Designing a minibinder against the sporulation protein YqfC

The target is the sporulation protein YqfC from Halobacteroidaceae, or possibly one domain of it. Its site combines a helix and adjoining loop near the N-terminus with a patch of beta strands that includes the C-terminal strand.

Target sequence: MRDQDKIKAKLAKLFDLPQDVLLNLPVISIIGNLNIKVENHRGIIKYTPELVKIKASKGELLITGKELIIEKLSKEKVMVTGKITDLSFDLL

The starting binder has 84 residues and meets the site with a short strand, a loop and two helices: SRRYRVRLPQGPNGEPTVPGLIDAIEQAIRALEGLKREIAAPGISPAARRDAIQMAHEMRTVLRGLLRALPEQIEREERERRAQ

Structure prediction before any mutation:
Amino acid sequence: MRDQDKIKAKLAKLFDLPQDVLLNLPVISIIGNLNIKVENHRGIIKYTPELVKIKASKGELLITGKELIIEKLSKEKVMVTGKITDLSFDLL
Amino acid sequence: SRRYRVRLPQGPNGEPTVPGLIDAIEQAIRALEGLKREIAAPGISPAARRDAIQMAHEMRTVLRGLLRALPEQIEREERERRAQ
Repeated sequence: MRDQDKIKAKLAKLFDLPQDVLLNLPVISIIGNLNIKVENHRGIIKYTPELVKIKASKGELLITGKELIIEKLSKEKVMVTGKITDLSFDLL
Repeated sequence: SRRYRVRLPQGPNGEPTVPGLIDAIEQAIRALEGLKREIAAPGISPAARRDAIQMAHEMRTVLRGLLRALPEQIEREERERRAQ
């Protein structure tokens, strides 16, 4: 059984969550080798060429790297580009 | 006061690796399992339960993003292996 299949089996149990009426949850997409797209974010906490911190609803996304640039695609959708070295998401 | 973390270091070319993505996915799964136990805990307050549900939904969006990236990276690494 391949690792991907093991992950799918574990996931079947995890998506049975109680309904939550909170809409517009953050969506984090990794696009290719240099792009992170974040939709429905709740603000940009810190932005330097080496560090981007973005507020989600209950957590925070931290992106570290070099030559990081935030490009706004729409009101609540941003793209982070540059040489990304580490990505983490924390629930607080 | 961090309760859960999912970390995805990038590889040498600024891309996640297949093992790195699998590890990050497993971190997200463990966080969701913990949150589901909190949601189901006897005596949980309504406010704490609502908070854990919101956290679980948010972690699920993170997990969905990682799951979308994994097959793309698997294909990319297989293509690179065949070209060598």

All structures here are predictions, and every effect on binding is computed from them rather than measured. Each step alters the incumbent, the best design so far, and is compared with it.

The first step puts lysine in place of Arg5, asparagine in place of His57 and serine in place of Glu58. Arg5, in the binder's strand, pairs with the target's Asp90. In the second helix, His57 rests on target Leu17 and Leu25, while Glu58 hydrogen-bonds to the target backbone around Lys58. The variant is expected to be a much weaker binder and cannot be placed reliably. Shortening neighbouring helix residues may leave the interface underfilled.

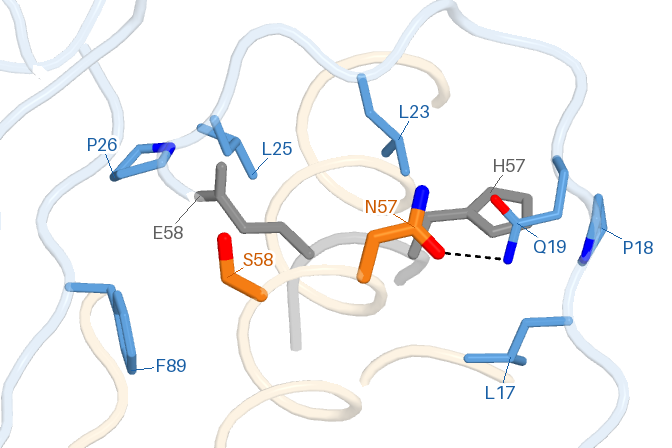
Ser58 and Asn57 near target Leu17, Leu25 and Phe89, with old side chains gray, new ones orange and target residues blue. Each close-up shows one of several predicted models, with close polar atoms joined by dashes; a bond that most other predictions lack is treated as absent in the text.

Next come proline in place of Gly14, leucine in place of Ile29 and leucine in place of Glu72. Ile29, in the first helix, lies against the target's Lys10, Leu11 and Leu14; the others only graze the target. A much weaker binder is expected, with no dependable pose. Proline could distort the binder's loop, though the culprit is unclear.

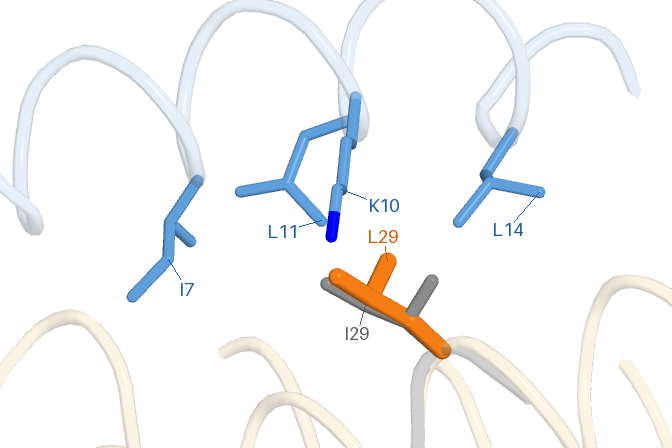
Leucine in place of Ile29, overlaid on the earlier pose, with target Lys10, Leu11 and Leu14.

The third step tries glycine in place of Glu33, leucine in place of Arg49 and glutamine in place of Leu66, helix residues that just brush target Leu14, Pro18 and Ile30 respectively. This is expected to be a far weaker binder, again without a settled pose. Such light contacts explain little; glycine may loosen the first helix.

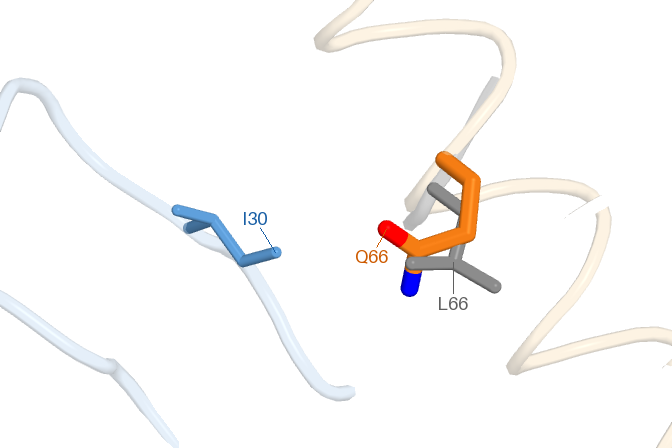
Glutamine in place of Leu66, overlaid on the earlier pose, with target Ile30.

Tyrosine in place of Arg5, aspartate in place of Glu58 and tyrosine in place of Val62 follow. These alter the salt bridge to target Asp90 and two helix residues that touch target Phe89. The expectation is a much weaker binder, and no convincing complex emerges. Aspartate may keep a costly charge while losing reach, and Tyr62 may crowd the sheet.

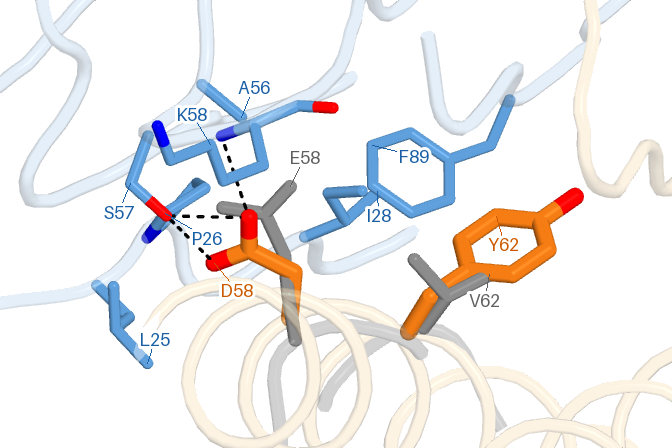
Asp58 and Tyr62 near target Pro26, Ile28 and Phe89.

Step five puts valine in place of Ile29, which sits on the target's helix, and serine in place of Asp51, the second-helix partner of target Lys58. It is expected to make a much weaker binder. Val29 keeps target Leu14 but loses Lys10 and Leu11, and Ser51 cannot form the salt bridge. Either loss could matter.

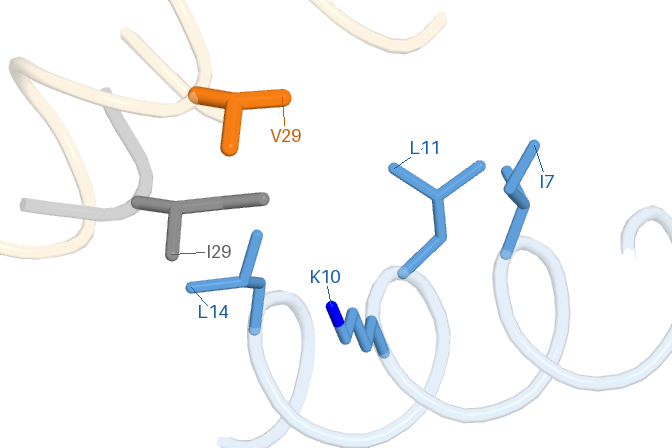
Valine in place of Ile29, with target Ile7, Lys10, Leu11 and Leu14.

Step six brings tryptophan in place of Tyr4, whose backbone pairs with the target's Leu91, and valine in place of Glu58, which lies against target Pro26 and Phe89. The result is expected to be a stronger binder and becomes the incumbent. The pose shifts, sliding the strand register by two residues: Trp4 now pairs with target Phe89 and covers Leu87 and Ser88, Val6 pairs with target Leu87, and Arg5 finds target Asp86. Val58 sits on the target's Pro26, Ile28 and Phe89. That greasy patch plausibly prefers valine to a carboxylate, but the substitutions cannot be credited separately.

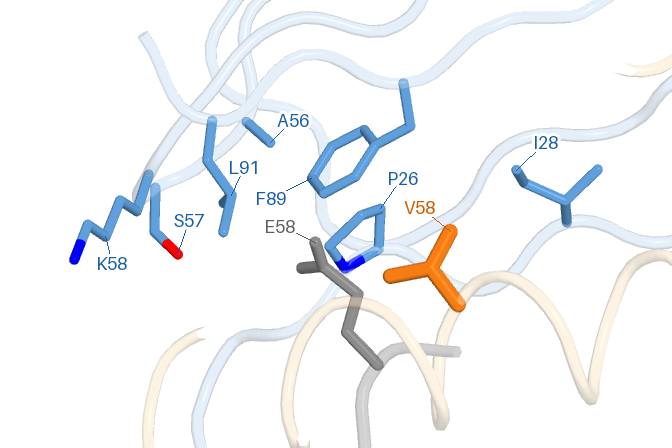
Valine in place of Glu58, with target Pro26, Ile28 and Phe89.

On this new footing come glutamate in place of Arg5, tyrosine in place of Glu33 and serine in place of Ala69. Arg5 pairs with target Asp86, while the helix residues skim target Leu14 and Gly32 respectively. A far weaker binder is expected. Tyr33 settles on target Leu14 and Ser69 hydrogen-bonds to target Gly32, but Glu5 now faces the like charge of Asp86, the likeliest cost.

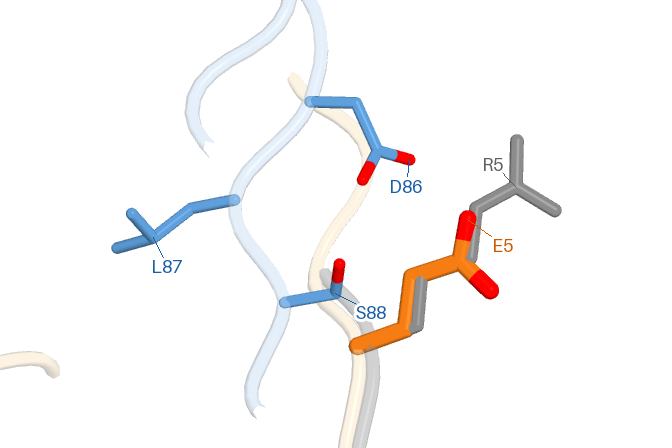
Glutamate in place of Arg5, with target Asp86 and Ser88.

The eighth step places tyrosine in place of Leu8, alanine in place of Arg50 and glutamine in place of Glu72. Leu8, just beyond the strand, nestles against the target's Leu34, Ile84 and Thr85; Arg50 touches target Val21, and Glu72 hardly reaches the target. This too is expected to be a much weaker binder. Tyr8 keeps the backbone bond to target Thr85 but loses the packing, suggesting a poor fit for the ring, and Ala50 all but leaves target Val21.

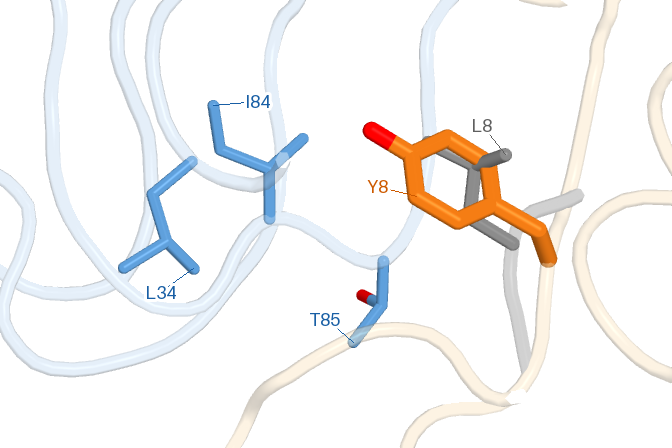
Tyrosine in place of Leu8, with target Leu34, Ile84 and Thr85.

Then come arginine in place of Trp4, which covers the target's last strand, and glutamine in place of Met55, a second-helix residue on target Leu91. The pair is expected to give a much weaker binder. Arg4 still pairs with target Phe89 but gives up Leu87 and Ser88, and Gln55 moves to Phe89. Both bring polar groups to a surface that probably wants hydrophobic cover.

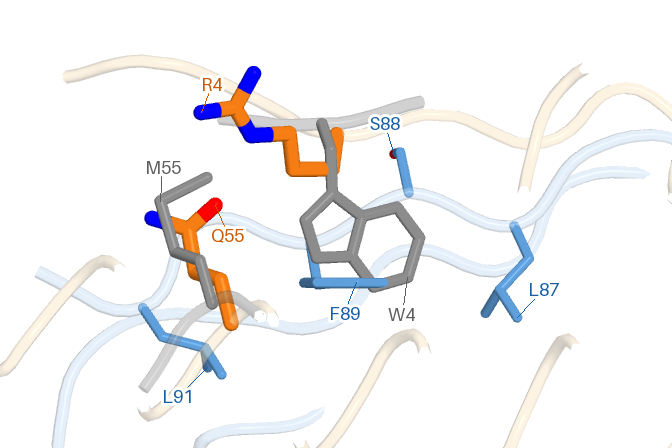
Arg4 and Gln55 near target Leu87, Phe89 and Leu91.

Step ten uses leucine in place of Arg3, proline in place of Leu21 and phenylalanine in place of Leu67, residues that touch target Asp90, Leu34 and Leu11 respectively. The variant is expected to be a far weaker binder, and its placement is uncertain. Proline may disturb the first helix while also removing a hydrophobic contact.

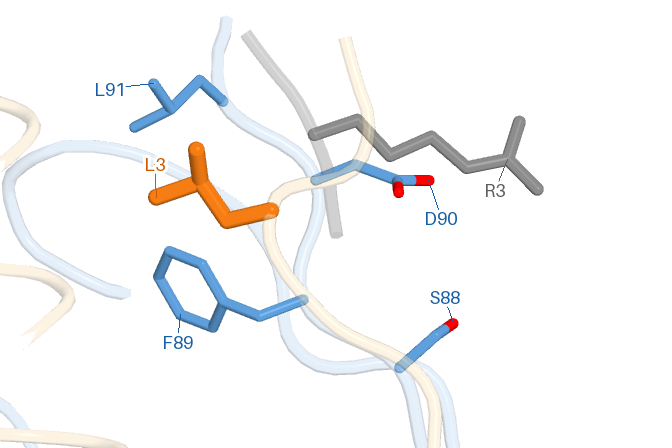
Leucine in place of Arg3, with target Phe89, Asp90 and Leu91.

Serine in place of Val6, leucine in place of Arg50 and valine in place of Gly65 come next. Val6 pairs with the target's Leu87, Arg50 leans on target Val21, and Gly65 lies just off target Ile30. The prediction is a much weaker binder with no trustworthy pose. Serine favors a strand less than valine does, and Val65 may lack room.

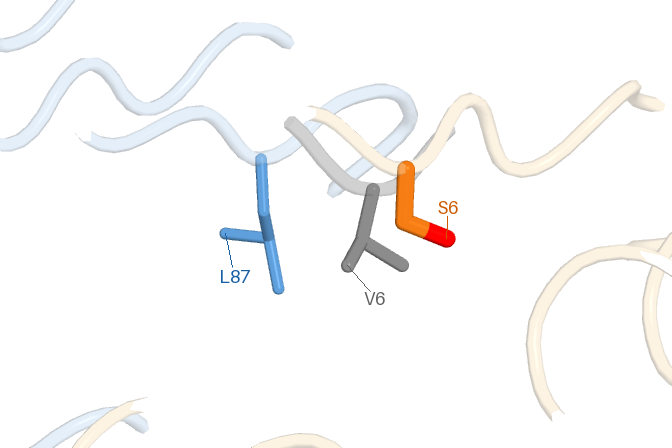
Serine in place of Val6, with target Leu87.

Step twelve introduces serine in place of Arg3, phenylalanine in place of His57 and leucine in place of Thr61. Arg3 touches target Asp90. His57 lies among target Leu17, Leu22 and Leu25 and hydrogen-bonds to the backbone of Pro18, while Thr61 meets target Val27 and bonds to the backbone of Ile28. This design is expected to be a stronger binder and takes over as incumbent. Ser3 stays on target Asp90, Phe57 packs among target Leu17, Pro18, Leu23 and Leu25, and Leu61 rests on target Val27. Hydrophobic packing seems to outweigh the lost hydrogen bonds, although no single substitution is isolated.

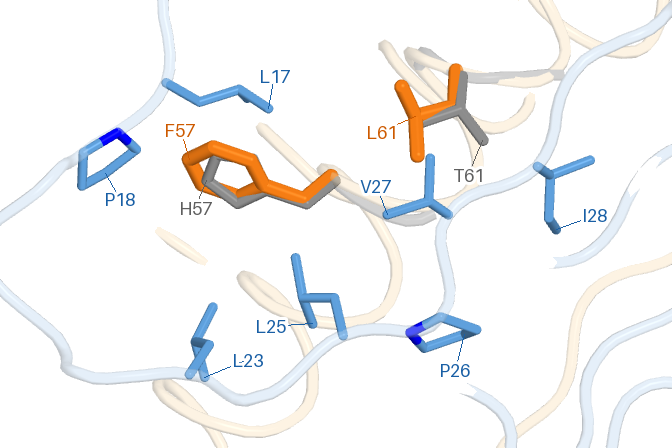
Phe57 and Leu61 near target Leu17, Pro18, Leu23, Leu25 and Val27.

The following step has glutamate in place of Gly14, tryptophan in place of Arg49 and serine in place of Leu63. Gly14 grazes the target's Lys83, Arg49 now pairs with target Asp20, and Leu63 touches target Phe15. It is expected to be a much weaker binder, with no reliable pose. Removing both a charge pair and a hydrophobic contact could account for that.

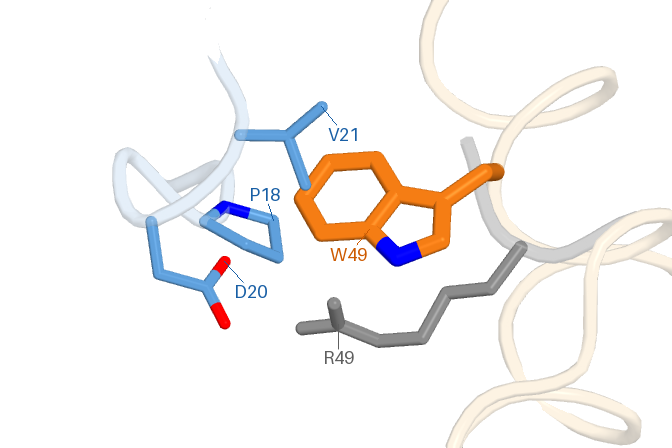
Tryptophan in place of Arg49, overlaid on the earlier pose, with target Pro18, Asp20 and Val21.

Step fourteen tries lysine in place of Arg49, the partner of target Asp20, and phenylalanine in place of Leu67, which skims target Leu11 and Phe15. A far weaker binder is expected. Neither new side chain holds a lasting contact, so keeping the positive charge does not preserve the salt bridge here. The bulkier Phe67 might also unsettle the helices.

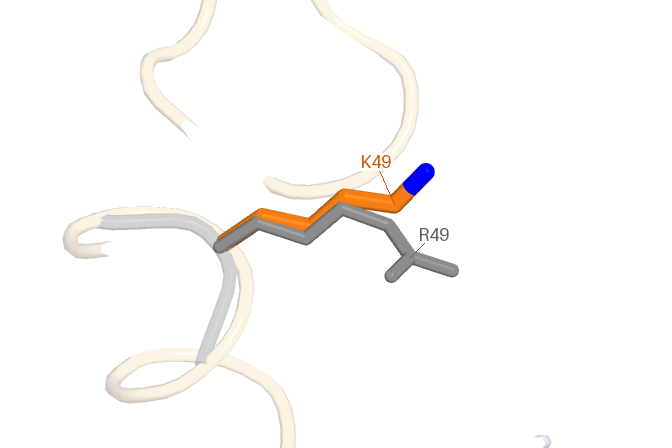
Lysine in place of Arg49, with the old binder overlaid on the new pose and no target residue near enough to draw.

Next are arginine in place of Ser3, tyrosine in place of Trp4 and glutamine in place of Arg60. The first two lie along the target's last strand, and Arg60 packs against target Phe15 and Leu17, bonding to the backbone of Phe15. The outcome is expected to be a much weaker binder that finds no firm pose. Arg3 was tolerated earlier, so suspicion falls more on the smaller ring at 4 or the loss of Arg60.

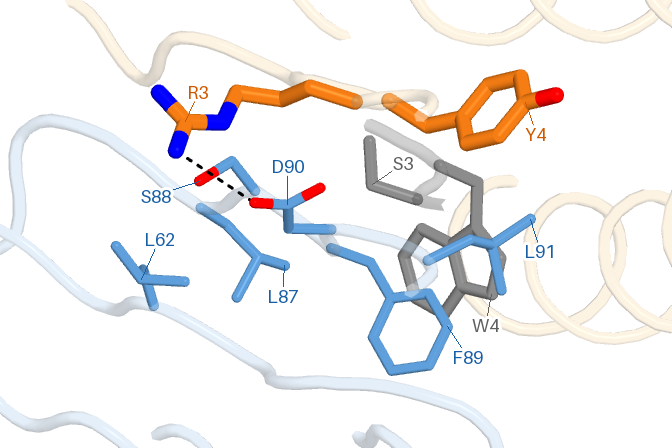
Tyr4 and Arg3 near target Leu87, Phe89 and Asp90.

Step sixteen puts methionine in place of both Leu32 and Lys36 in the first helix. Leu32 touches target Leu14 and Phe15, and Lys36 hydrogen-bonds to the backbone of target Lys13, Leu14 and Asp16. This variant is expected to be a weaker binder. Met32 trades target Phe15 for Leu17, and Met36 only packs on Leu17. It probably misses the lysine's ability to cap the end of the target's helix.

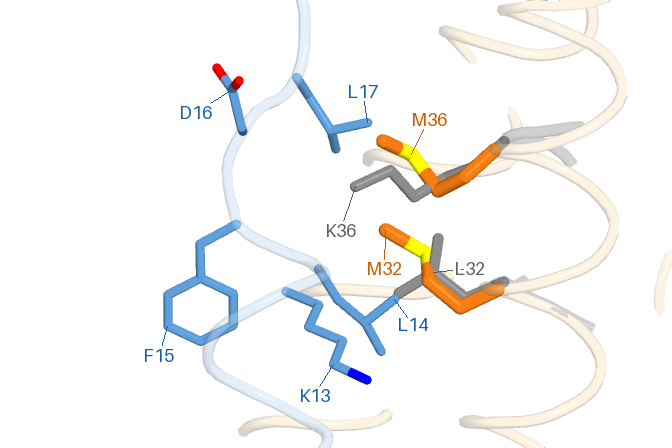
Met36 and Met32 near target Lys13, Leu14, Phe15, Asp16 and Leu17.

Another step brings asparagine in place of Arg7, which scarcely touches target Thr85 and Asp86, and threonine in place of Leu8, which packs on target Ile84 and Thr85. A much weaker binder is expected. Asn7 gains hydrogen bonds to target Thr85 and Asp86, but Thr8 trades its old packing for target Leu34, the pose shifts, and Lys36 loses its bonds to target Lys13 and Leu14. The new polar contacts apparently do not compensate.

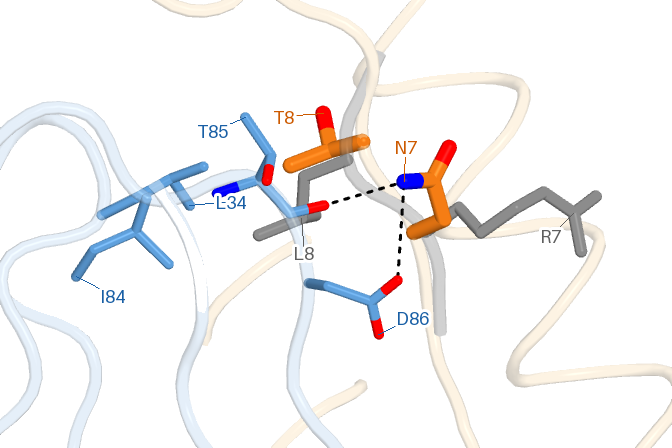
Thr8 and Asn7, with the old binder overlaid on the new pose, near target Leu34, Ile84, Thr85 and Asp86.

The best design overall comes from step twelve and carries Ser3, Trp4, Phe57, Val58 and Leu61. Its interface is confidently predicted, and it is expected to be a much stronger binder than the start.

Its sequence: SRSWRVRLPQGPNGEPTVPGLIDAIEQAIRALEGLKREIAAPGISPAARRDAIQMAFVMRLVLRGLLRALPEQIEREERERRAQ

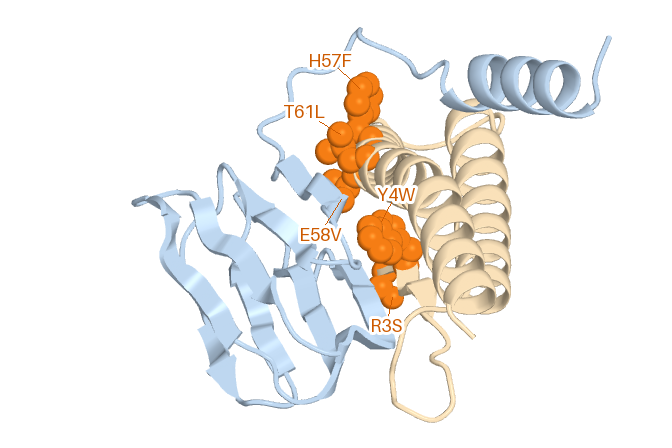
The final complex, target pale blue and binder pale orange, with side chains that differ from the start as orange spheres.

Since substitutions always came in groups, each preference is an inference. The predictions favor a binder strand paired with the target's from Thr85 to Leu91, with a large aromatic at binder position 4, valine at 6, leucine at 8, and a positive side chain at 5 facing target Asp86. They favor a hydrophobic face on the second helix: methionine at 55 and valine at 58 over target Phe89, phenylalanine at 57 among the target's loop leucines, and leucine at 61 on target Val27. In the first helix, Ile29 and Leu32 cover target Leu14. Around this core, the binder's Lys36 and Arg60 cap the target's helix, while Arg49 and Asp51 pair with target Asp20 and Lys58. The predictions argue against like charge beside target Asp86, small or polar replacements in the hydrophobic core, proline or glycine substitutions in the first helix, and giving up those peripheral caps and salt bridges.